Scientist: The target is the PRC barrel domain of ribosome maturation factor RimM from Prosthecochloris aestuarii.

Its sequence: PPDTAYIHDLVGLRVLDEDCREIGVIRDVLKLPAHEVYEIAAGDKIVLVPAIEEFVVETDLEKGEMTIRRFDEF

The starting antibody Fv: VH: QVQLVQSGAEVKKPGASVKVSCKAFGYTFTDYIMHWVRQAPGQGLEWVGWIDPGNGDTNYAQKFQGRVTMTRDTSISTAYMELSRLRSDDTAVYYCARPLGYFGSLAIWGQGTMVTVSS VL: DIQMTQSPSSVSASVGDRVTIACRASESVQILLNWYQQRPGKAPQLLIYAAAELHSGVPSRFSGSGSGTDFTLTINSLQPEDFATYYCQQYQSTPWTFGGGTKLEIK

Backbone model:
Amino acid sequence: PPDTAYIHDLVGLRVLDEDCREIGVIRDVLKLPAHEVYEIAAGDKIVLVPAIEEFVVETDLEKGEMTIRRFDEF
Amino acid sequence: QVQLVQSGAEVKKPGASVKVSCKAFGYTFTDYIMHWVRQAPGQGLEWVGWIDPGNGDTNYAQKFQGRVTMTRDTSISTAYMELSRLRSDDTAVYYCARPLGYFGSLAIWGQGTMVTVSS
Amino acid sequence: DIQMTQSPSSVSASVGDRVTIACRASESVQILLNWYQQRPGKAPQLLIYAAAELHSGVPSRFSGSGSGTDFTLTINSLQPEDFATYYCQQYQSTPWTFGGGTKLEIK
């Protein structure tokens, strides 16, 4: 599908909040039956974020960045 | 159905090499890292290394560095692990395994290939 | 290398019992810990990933907990098919390492 990012291209992306503050890095992308889950290394924590529109704002592979909203809920 | 099918059992002499194959079915072979894990008879599990089938990159556990080579053929969705200069303590069942995600948490395992090294 | 220590090495229990298995890492692996079940003569099967997440198709009587260095696998209401060997495994850093295993035998 044209909108599907290749999962190995997502590993290593910097994760930002909507204020462009760096939160962490995509460590792995889990392919679960209903949706993907991003395994994010945020400081000394690992956080699992569903890859759905409620949380994922934008993915910019050229900049190596992904913007996630509502990260504080995790 | 997602599955991994491995080549058959091998009997080898010390000093020889063995090459085990692992054919993937039911998913896009290049989307996931392929891991190799071995288990000596009556013993626990030991990680050997992984290969990224998309680009051929590898990562081997230090104890196997220099003796193991992992390769793949994307046209037939098959990964290979070759172990050289075999010794008796290489006798084990060798498994290929595919992760749940890109590289972590081994969700799909091959049936295992018994490699016996004896004089 | 991160060493993984499991205890006990074996346990005998009856159908219906609650069993706990411990796994300790030599340094923090955060939540990056898997649990596997291996029945005799079979390949391992993933039970738990990310310390506490139940893999698809695994019965709810299995649960995992812990973070950092100390982890527990719990089986509630033990069933005959649960007689197997259980392994923890860290995936924080290479080489990936497994615990020595816990053999669960049914009385």
């Amino acid at each position: 599908p044209p909108d599907t990012a290749y999962i190995h291209d997502l590993v290593g992306l910097r994760v930002l909040d909507e204020d462009c503050r760096e939160i962490g890095v995509i460590r792995d992308v889990l392919k679960l039956p209903a949706h993907e889950v991003y395994e994010i290394a945020a400081g000394d924590k690992i956080v699992l974020v569903p890859a759905i529109e409620e949380f994922v704002v934008e993915t910019d592979l050229e900049k190596g960045e992904m913007t996630i909203r509502r990260f504080d809920e995790f | 159905q997602v599955q991994l099918v491995q080549s058959g059992a091998e009997v080898k002499k010390p000093g020889a090499s063995v090459k085990v194959s692992c054919k993937a079915f039911g998913y896009t072979f290049t989307d996931y890292i392929m891991h190799w894990v071995r288990q000596a008879p009556g013993q626990g599990l030991e990680w050997v290394g992984w290969i990224d089938p998309g680009n051929g990159d590898t990562n081997y556990a230090q104890k196997f560095q220099g003796r193991v080579t992992m390769t793949r053929d994307t046209s037939i969705s098959t990964a290979y692990m070759e172990l050289s200069r075999l010794r008796s303590d290489d006798t084990a069942v060798y498994y290929c395994a595919r992760p749940l995600g890109y590289f972590g948490s081994l969700a799909i395992w091959g049936q295992g290939t018994m490699v016996t090294v004896s004089s | 290398d991160i060493q993984m220590t499991q205890s006990p090495s074996s346990v005998s229990a009856s159908v219906g019992d609650r069993v706990t298995i411990a796994c300790r890492a030599s340094e923090s692996v955060q939540i990056l810990l898997n649990w596997y079940q291996q029945r005799p003569g079979k390949a391992p099967q993933l039970l738990i990933y990310a310390a506490a997440e139940l893999h698809s198709g695994v019965p709810s009587r299995f649960s995992g907990s812990g973070s950092g260095t100390d982890f527990t696998l719990t089986i509630n209401s033990l069933q005959p098919e649960d007689f197997a060997t259980y392994y923890c495994q860290q995936y924080q850093s290479t080489p990936w390492t497994f615990g020595g295993g816990t053999k669960l035998e049914i009385k």

Where is the site?

Colleague: Mainly on strands carrying R27 to L32, E39, I46 and L48, with helical T4, I7 and H8 and a few loop residues. Every structure and outcome here comes from computation rather than experiment. Numbering is sequential along each chain. Antibody residues are marked HC (heavy) or LC (light), and unmarked residues are the target's. Each round starts from the parent, the best design so far.

Scientist: Consider HC Y102→H. Does it raise, lower or preserve binding?

Colleague: It sharply lowers predicted binding. This CDR-H3 tyrosine lies against I7, H8 and V11 while its backbone hydrogen-bonds to D28 and V29. Histidine yields no reliable pose, perhaps being too small and polar for that largely hydrophobic patch.

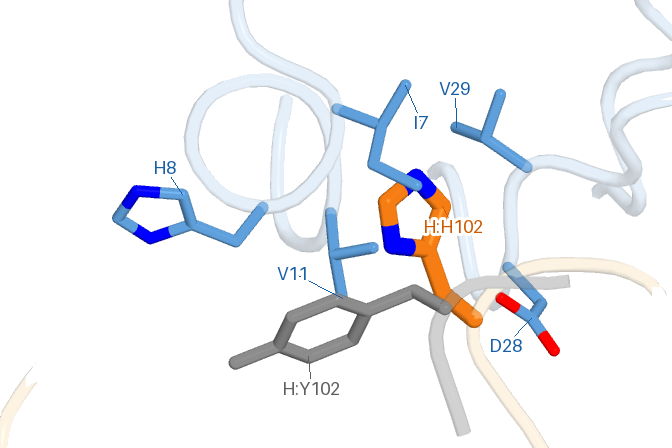
HC Y102→H near I7, H8 and V11, with the old side chain gray, the new one orange and target residues blue. The close-ups each come from a single predicted structure, whose polar contacts are dashed; a bond that most other predictions lack is treated as absent in the text.

Scientist: What does LC E53→L do to the strength of the complex?

Colleague: It's predicted to weaken it greatly. The CDR-L2 glutamate rests against L48, a seemingly suitable neighbor for leucine, yet the variant can't be placed with confidence. That contact doesn't explain the loss.

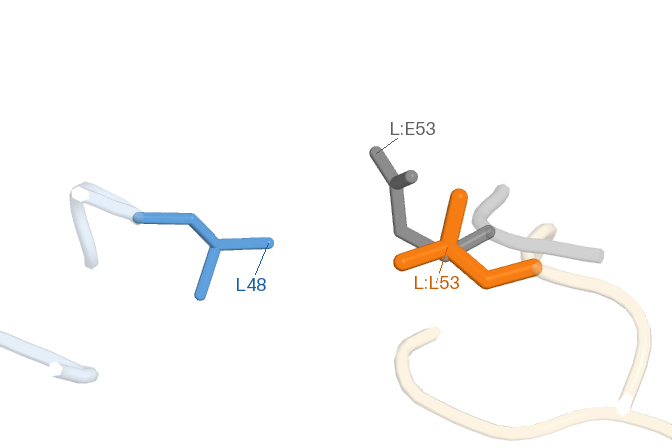
LC E53→L beside L48.

Scientist: Give a verdict on LC Y91→Q: tighter, looser or the same?

Colleague: About the same, as modelled. This CDR-L3 position keeps its backbone hydrogen bond to R27 but loses the one to E39. The pose shifts, and gains at H8, I46 and L48 may offset losses at I7, K31 and L32. The parent stays.

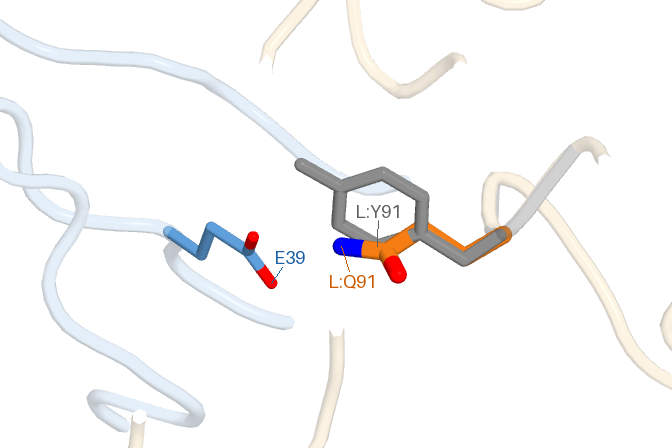
LC Y91→Q beside E39.

Scientist: If HC Y32→F + LC I31→V were built, would it beat the parent?

Colleague: Probably not; it's predicted to fall short. In CDR-H1, HC F32 still meets K31, and in CDR-L1, LC V31 still meets I46. One sheds a hydroxyl, the other a methyl, but the contacts don't reveal which matters.

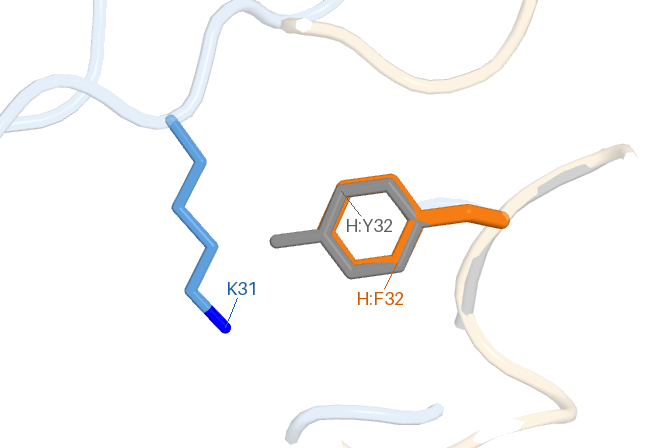
HC Y32→F beside K31.

Scientist: Is HC L100→Y an improvement?

Colleague: No, it's a long step backward in the predictions. The CDR-H3 leucine nestles against target L32 and pairs its backbone with that of K31. Tyrosine gives no dependable pose, possibly because its ring is too bulky.

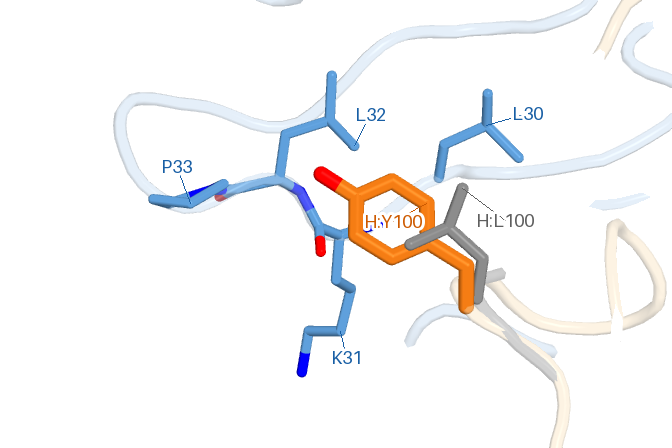
HC L100→Y near L30, K31, L32 and P33.

Scientist: Consider HC L100→T. Does binding rise, fall or hold?

Colleague: Predicted binding falls steeply, again without a credible pose. With both a larger and a smaller, more polar replacement losing, I infer that leucine's shape and hydrophobicity matter here.

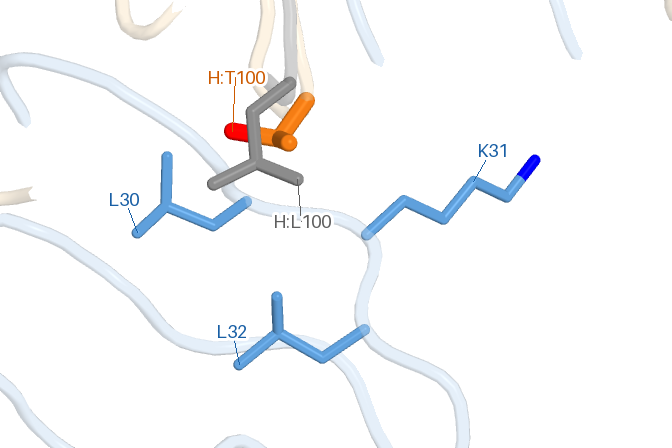
HC L100→T near L30, K31 and L32.

Scientist: What does LC Y49→R do to the complex?

Colleague: It weakens it severely, as computed. This framework tyrosine covers L30, and arginine leaves the pose uncertain. A flexible, charged side chain is probably a poor partner for that leucine.

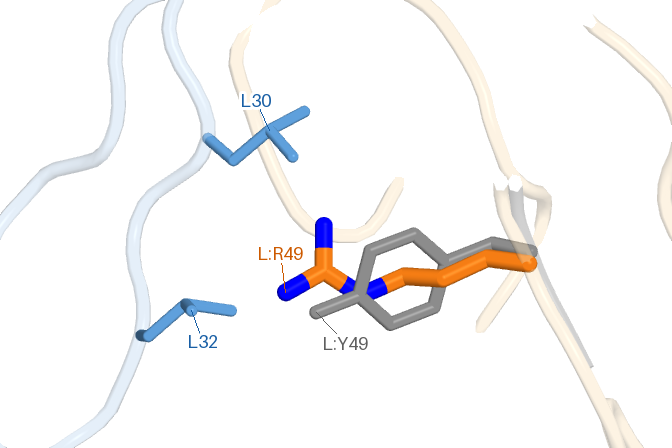
LC Y49→R near L30 and L32.

Scientist: Your verdict on HC G101→N + HC Y102→H?

Colleague: Much looser, by prediction. The CDR-H3 glycine only grazes D28 through K31, and the variant has no trustworthy pose. Histidine alone is similarly damaging, so this round says little about asparagine.

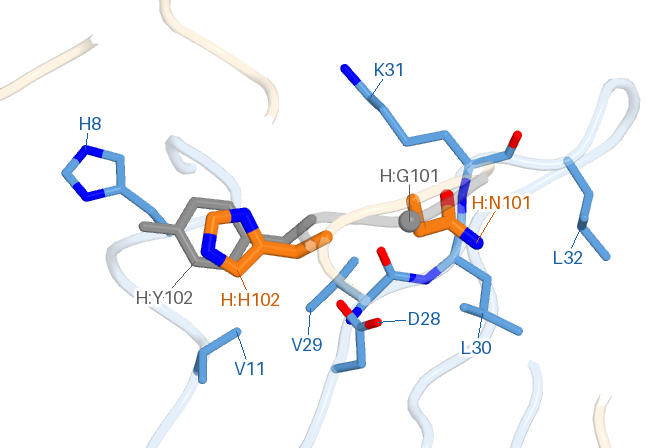
HC G101→N + HC Y102→H near H8, V11 and D28 through L32.

Scientist: Would HC F103→M + LC Y91→R, if built, beat the parent?

Colleague: Most likely, yes. It's predicted to bind better and becomes the parent. In CDR-H3, HC F103 hardly reaches the target, whereas HC M103 lies against R27 and D28, its backbone hydrogen-bonding to D28. LC R91 trades tyrosine's hydrogen bond to E39 for salt bridges with D28 and E39, plausibly outweighing repulsion from nearby R27. The pose shifts, bringing LC Q30 and LC I31 onto L48 and shedding heavy-chain packing at I7, K31 and L32. Neither swap appears alone, so the credit can't be divided.

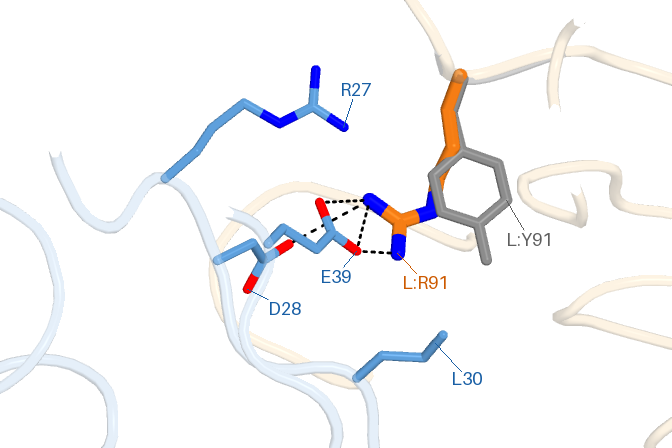
LC Y91→R among R27, D28, L30 and E39.

Scientist: Is LC Q92→L an improvement on this new parent?

Colleague: No, it's a predicted step backward. This CDR-L3 position retains its backbone bond to R27 but leaves I46. The pose shifts, restoring the earlier heavy-chain contacts while parting HC M103 from R27 and LC Q30 from I46 and L48, apparently a poor trade.

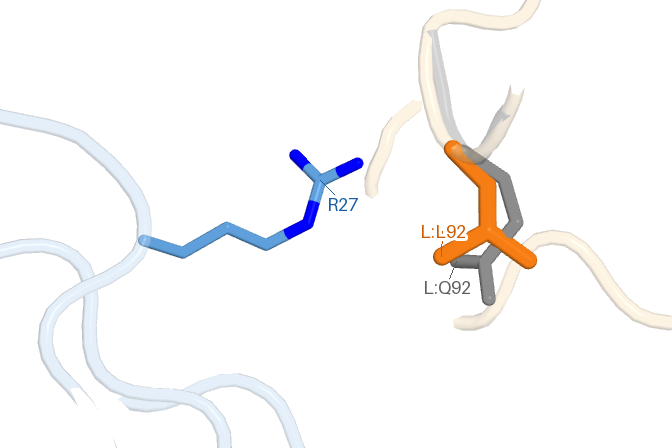
LC Q92→L beside R27.

Scientist: Consider LC L32→V. Does it raise, lower or preserve binding?

Colleague: It lowers modelled binding a great deal. The CDR-L1 leucine sits against L48, while the shorter valine meets I46 in a shifted pose, and LC Q30 loses its hold on both. Leucine's reach may help seat this loop.

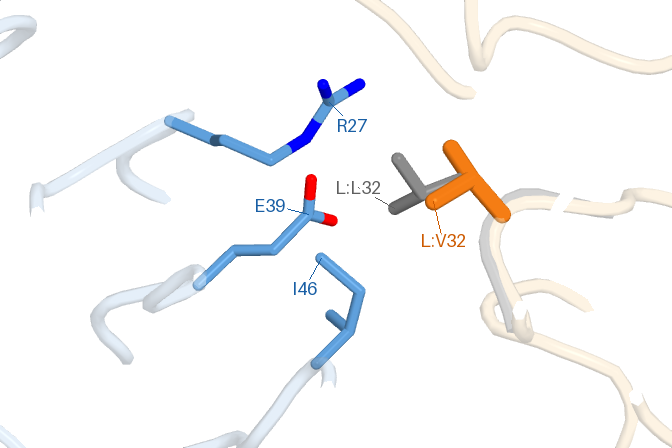
LC L32→V near R27, E39 and I46.

Scientist: What does LC Q30→S + LC E53→M do to the complex?

Colleague: It's expected to weaken it. In CDR-L1, the short serine loses glutamine's hydrogen bond to the I46 backbone and its packing against L48. Methionine gives up glutamate's contacts, now with L32 and P33, and merely brushes L48. The pose moves too, and either swap could be responsible.

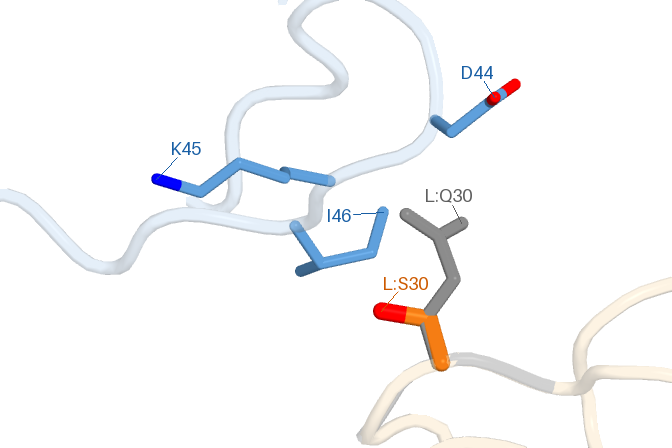
LC Q30→S near D44, K45 and I46.

Scientist: And HC G101→H + HC G104→Y: tighter, looser or the same?

Colleague: Looser, as computed, although both CDR-H3 positions gain contacts. Histidine reaches T4, I7 and K31 and hydrogen-bonds to the V29 backbone. Tyrosine keeps glycine's backbone bond to D28 and adds packing against R27, D28, E39 and I46. The contacts don't account for the loss, though loop strain or burying charged residues might.

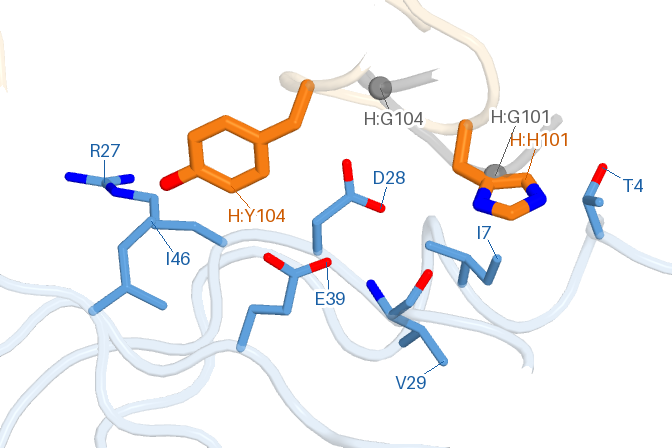
HC G101→H + HC G104→Y among T4, I7, R27, D28, V29, E39 and I46.

Scientist: Assuming HC G101→N alone were built, would it beat the parent?

Colleague: Most likely, yes. Predicted binding improves, and the swap is carried forward. Where glycine only skims I7 and D28, asparagine packs against I7 and hydrogen-bonds to the V29 backbone. A compact amide seems to fill spare room while satisfying a backbone group.

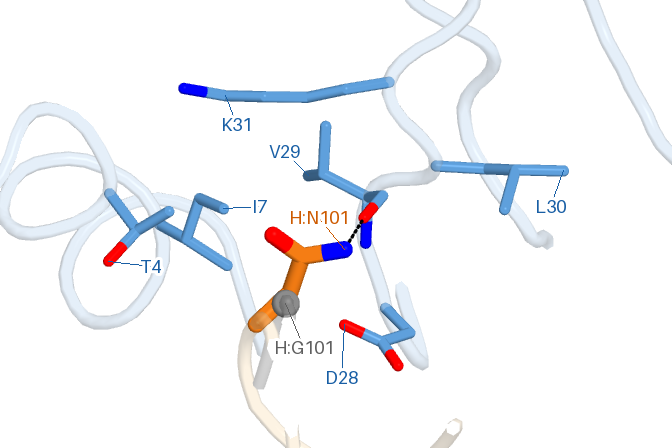
HC G101→N near I7, D28 and V29.

Scientist: Is HC Y102→I an improvement on that?

Colleague: No, it's a modelled setback. Isoleucine keeps the V11 contact and the backbone bond to D28, and it touches I7 while HC N101 loses that contact. A branched side chain may fit less well than a broad ring.

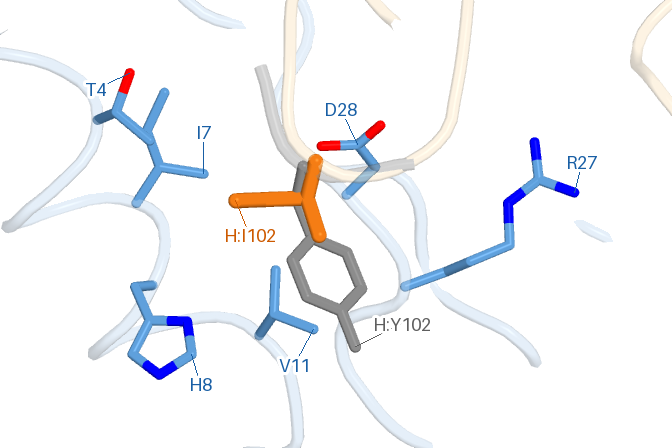
HC Y102→I near I7, H8, V11 and D28.

Scientist: Consider HC Y102→F + LC Q92→L. Does binding rise, fall or hold?

Colleague: It's predicted to hold about level, so the parent stays. Phenylalanine preserves the V11 and D28 contacts, suggesting the hydroxyl is dispensable. LC L92 keeps the R27 backbone bond and this time gains contact with I46. Its earlier cost may be offset by the phenylalanine or depend on the parent.

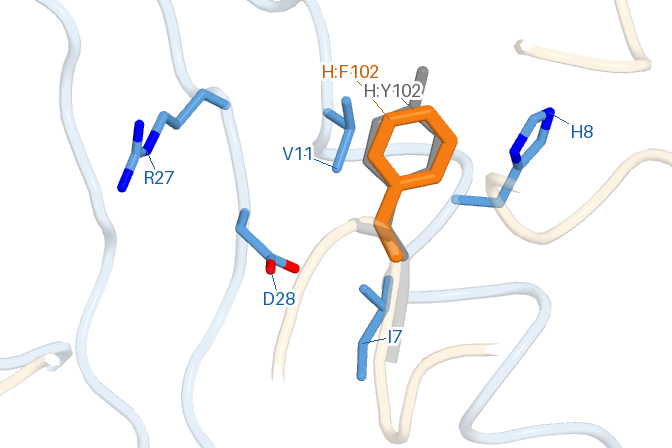
HC Y102→F near I7, H8, V11 and D28.

Scientist: Which design is best overall?

Colleague: HC G101→N + HC F103→M + LC Y91→R, predicted to bind far better than the start, with a confidently modelled interface.

Its sequence: VH: QVQLVQSGAEVKKPGASVKVSCKAFGYTFTDYIMHWVRQAPGQGLEWVGWIDPGNGDTNYAQKFQGRVTMTRDTSISTAYMELSRLRSDDTAVYYCARPLNYMGSLAIWGQGTMVTVSS VL: DIQMTQSPSSVSASVGDRVTIACRASESVQILLNWYQQRPGKAPQLLIYAAAELHSGVPSRFSGSGSGTDFTLTINSLQPEDFATYYCQQRQSTPWTFGGGTKLEIK

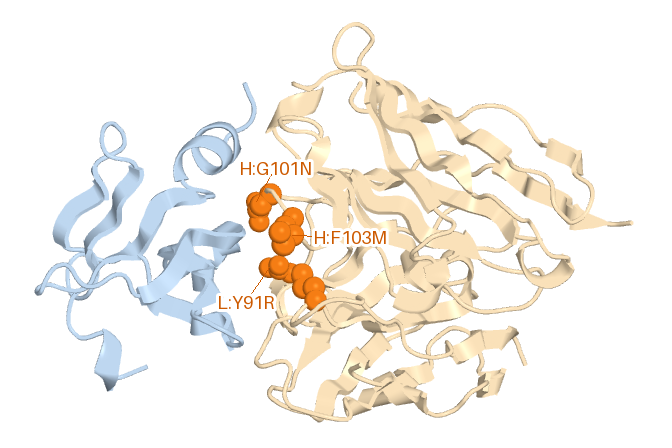
The final complex, target pale blue and binder pale orange, with side chains that differ from the start as orange spheres.

Scientist: So what does this target want from a binder?

Colleague: The predictions favor CDR-H3 backbone bonds to D28, a compact amide at HC 101 reaching the V29 backbone, and a six-membered aromatic ring at HC 102 against V11. They favor, as a pair, methionine at HC 103 and arginine at LC 91, the latter bridging D28 and E39. Around I46 and L48, they favor keeping LC Q30 and LC L32, and along L30 to P33, LC Y49 and LC E53.

They argue against shortening those CDR-L1 side chains, replacing HC L100 with tyrosine or threonine, and using histidine or isoleucine at HC 102, arginine at LC 49 or leucine at LC 53. They also disfavor rings at HC 101 and HC 104 together, despite the added contacts.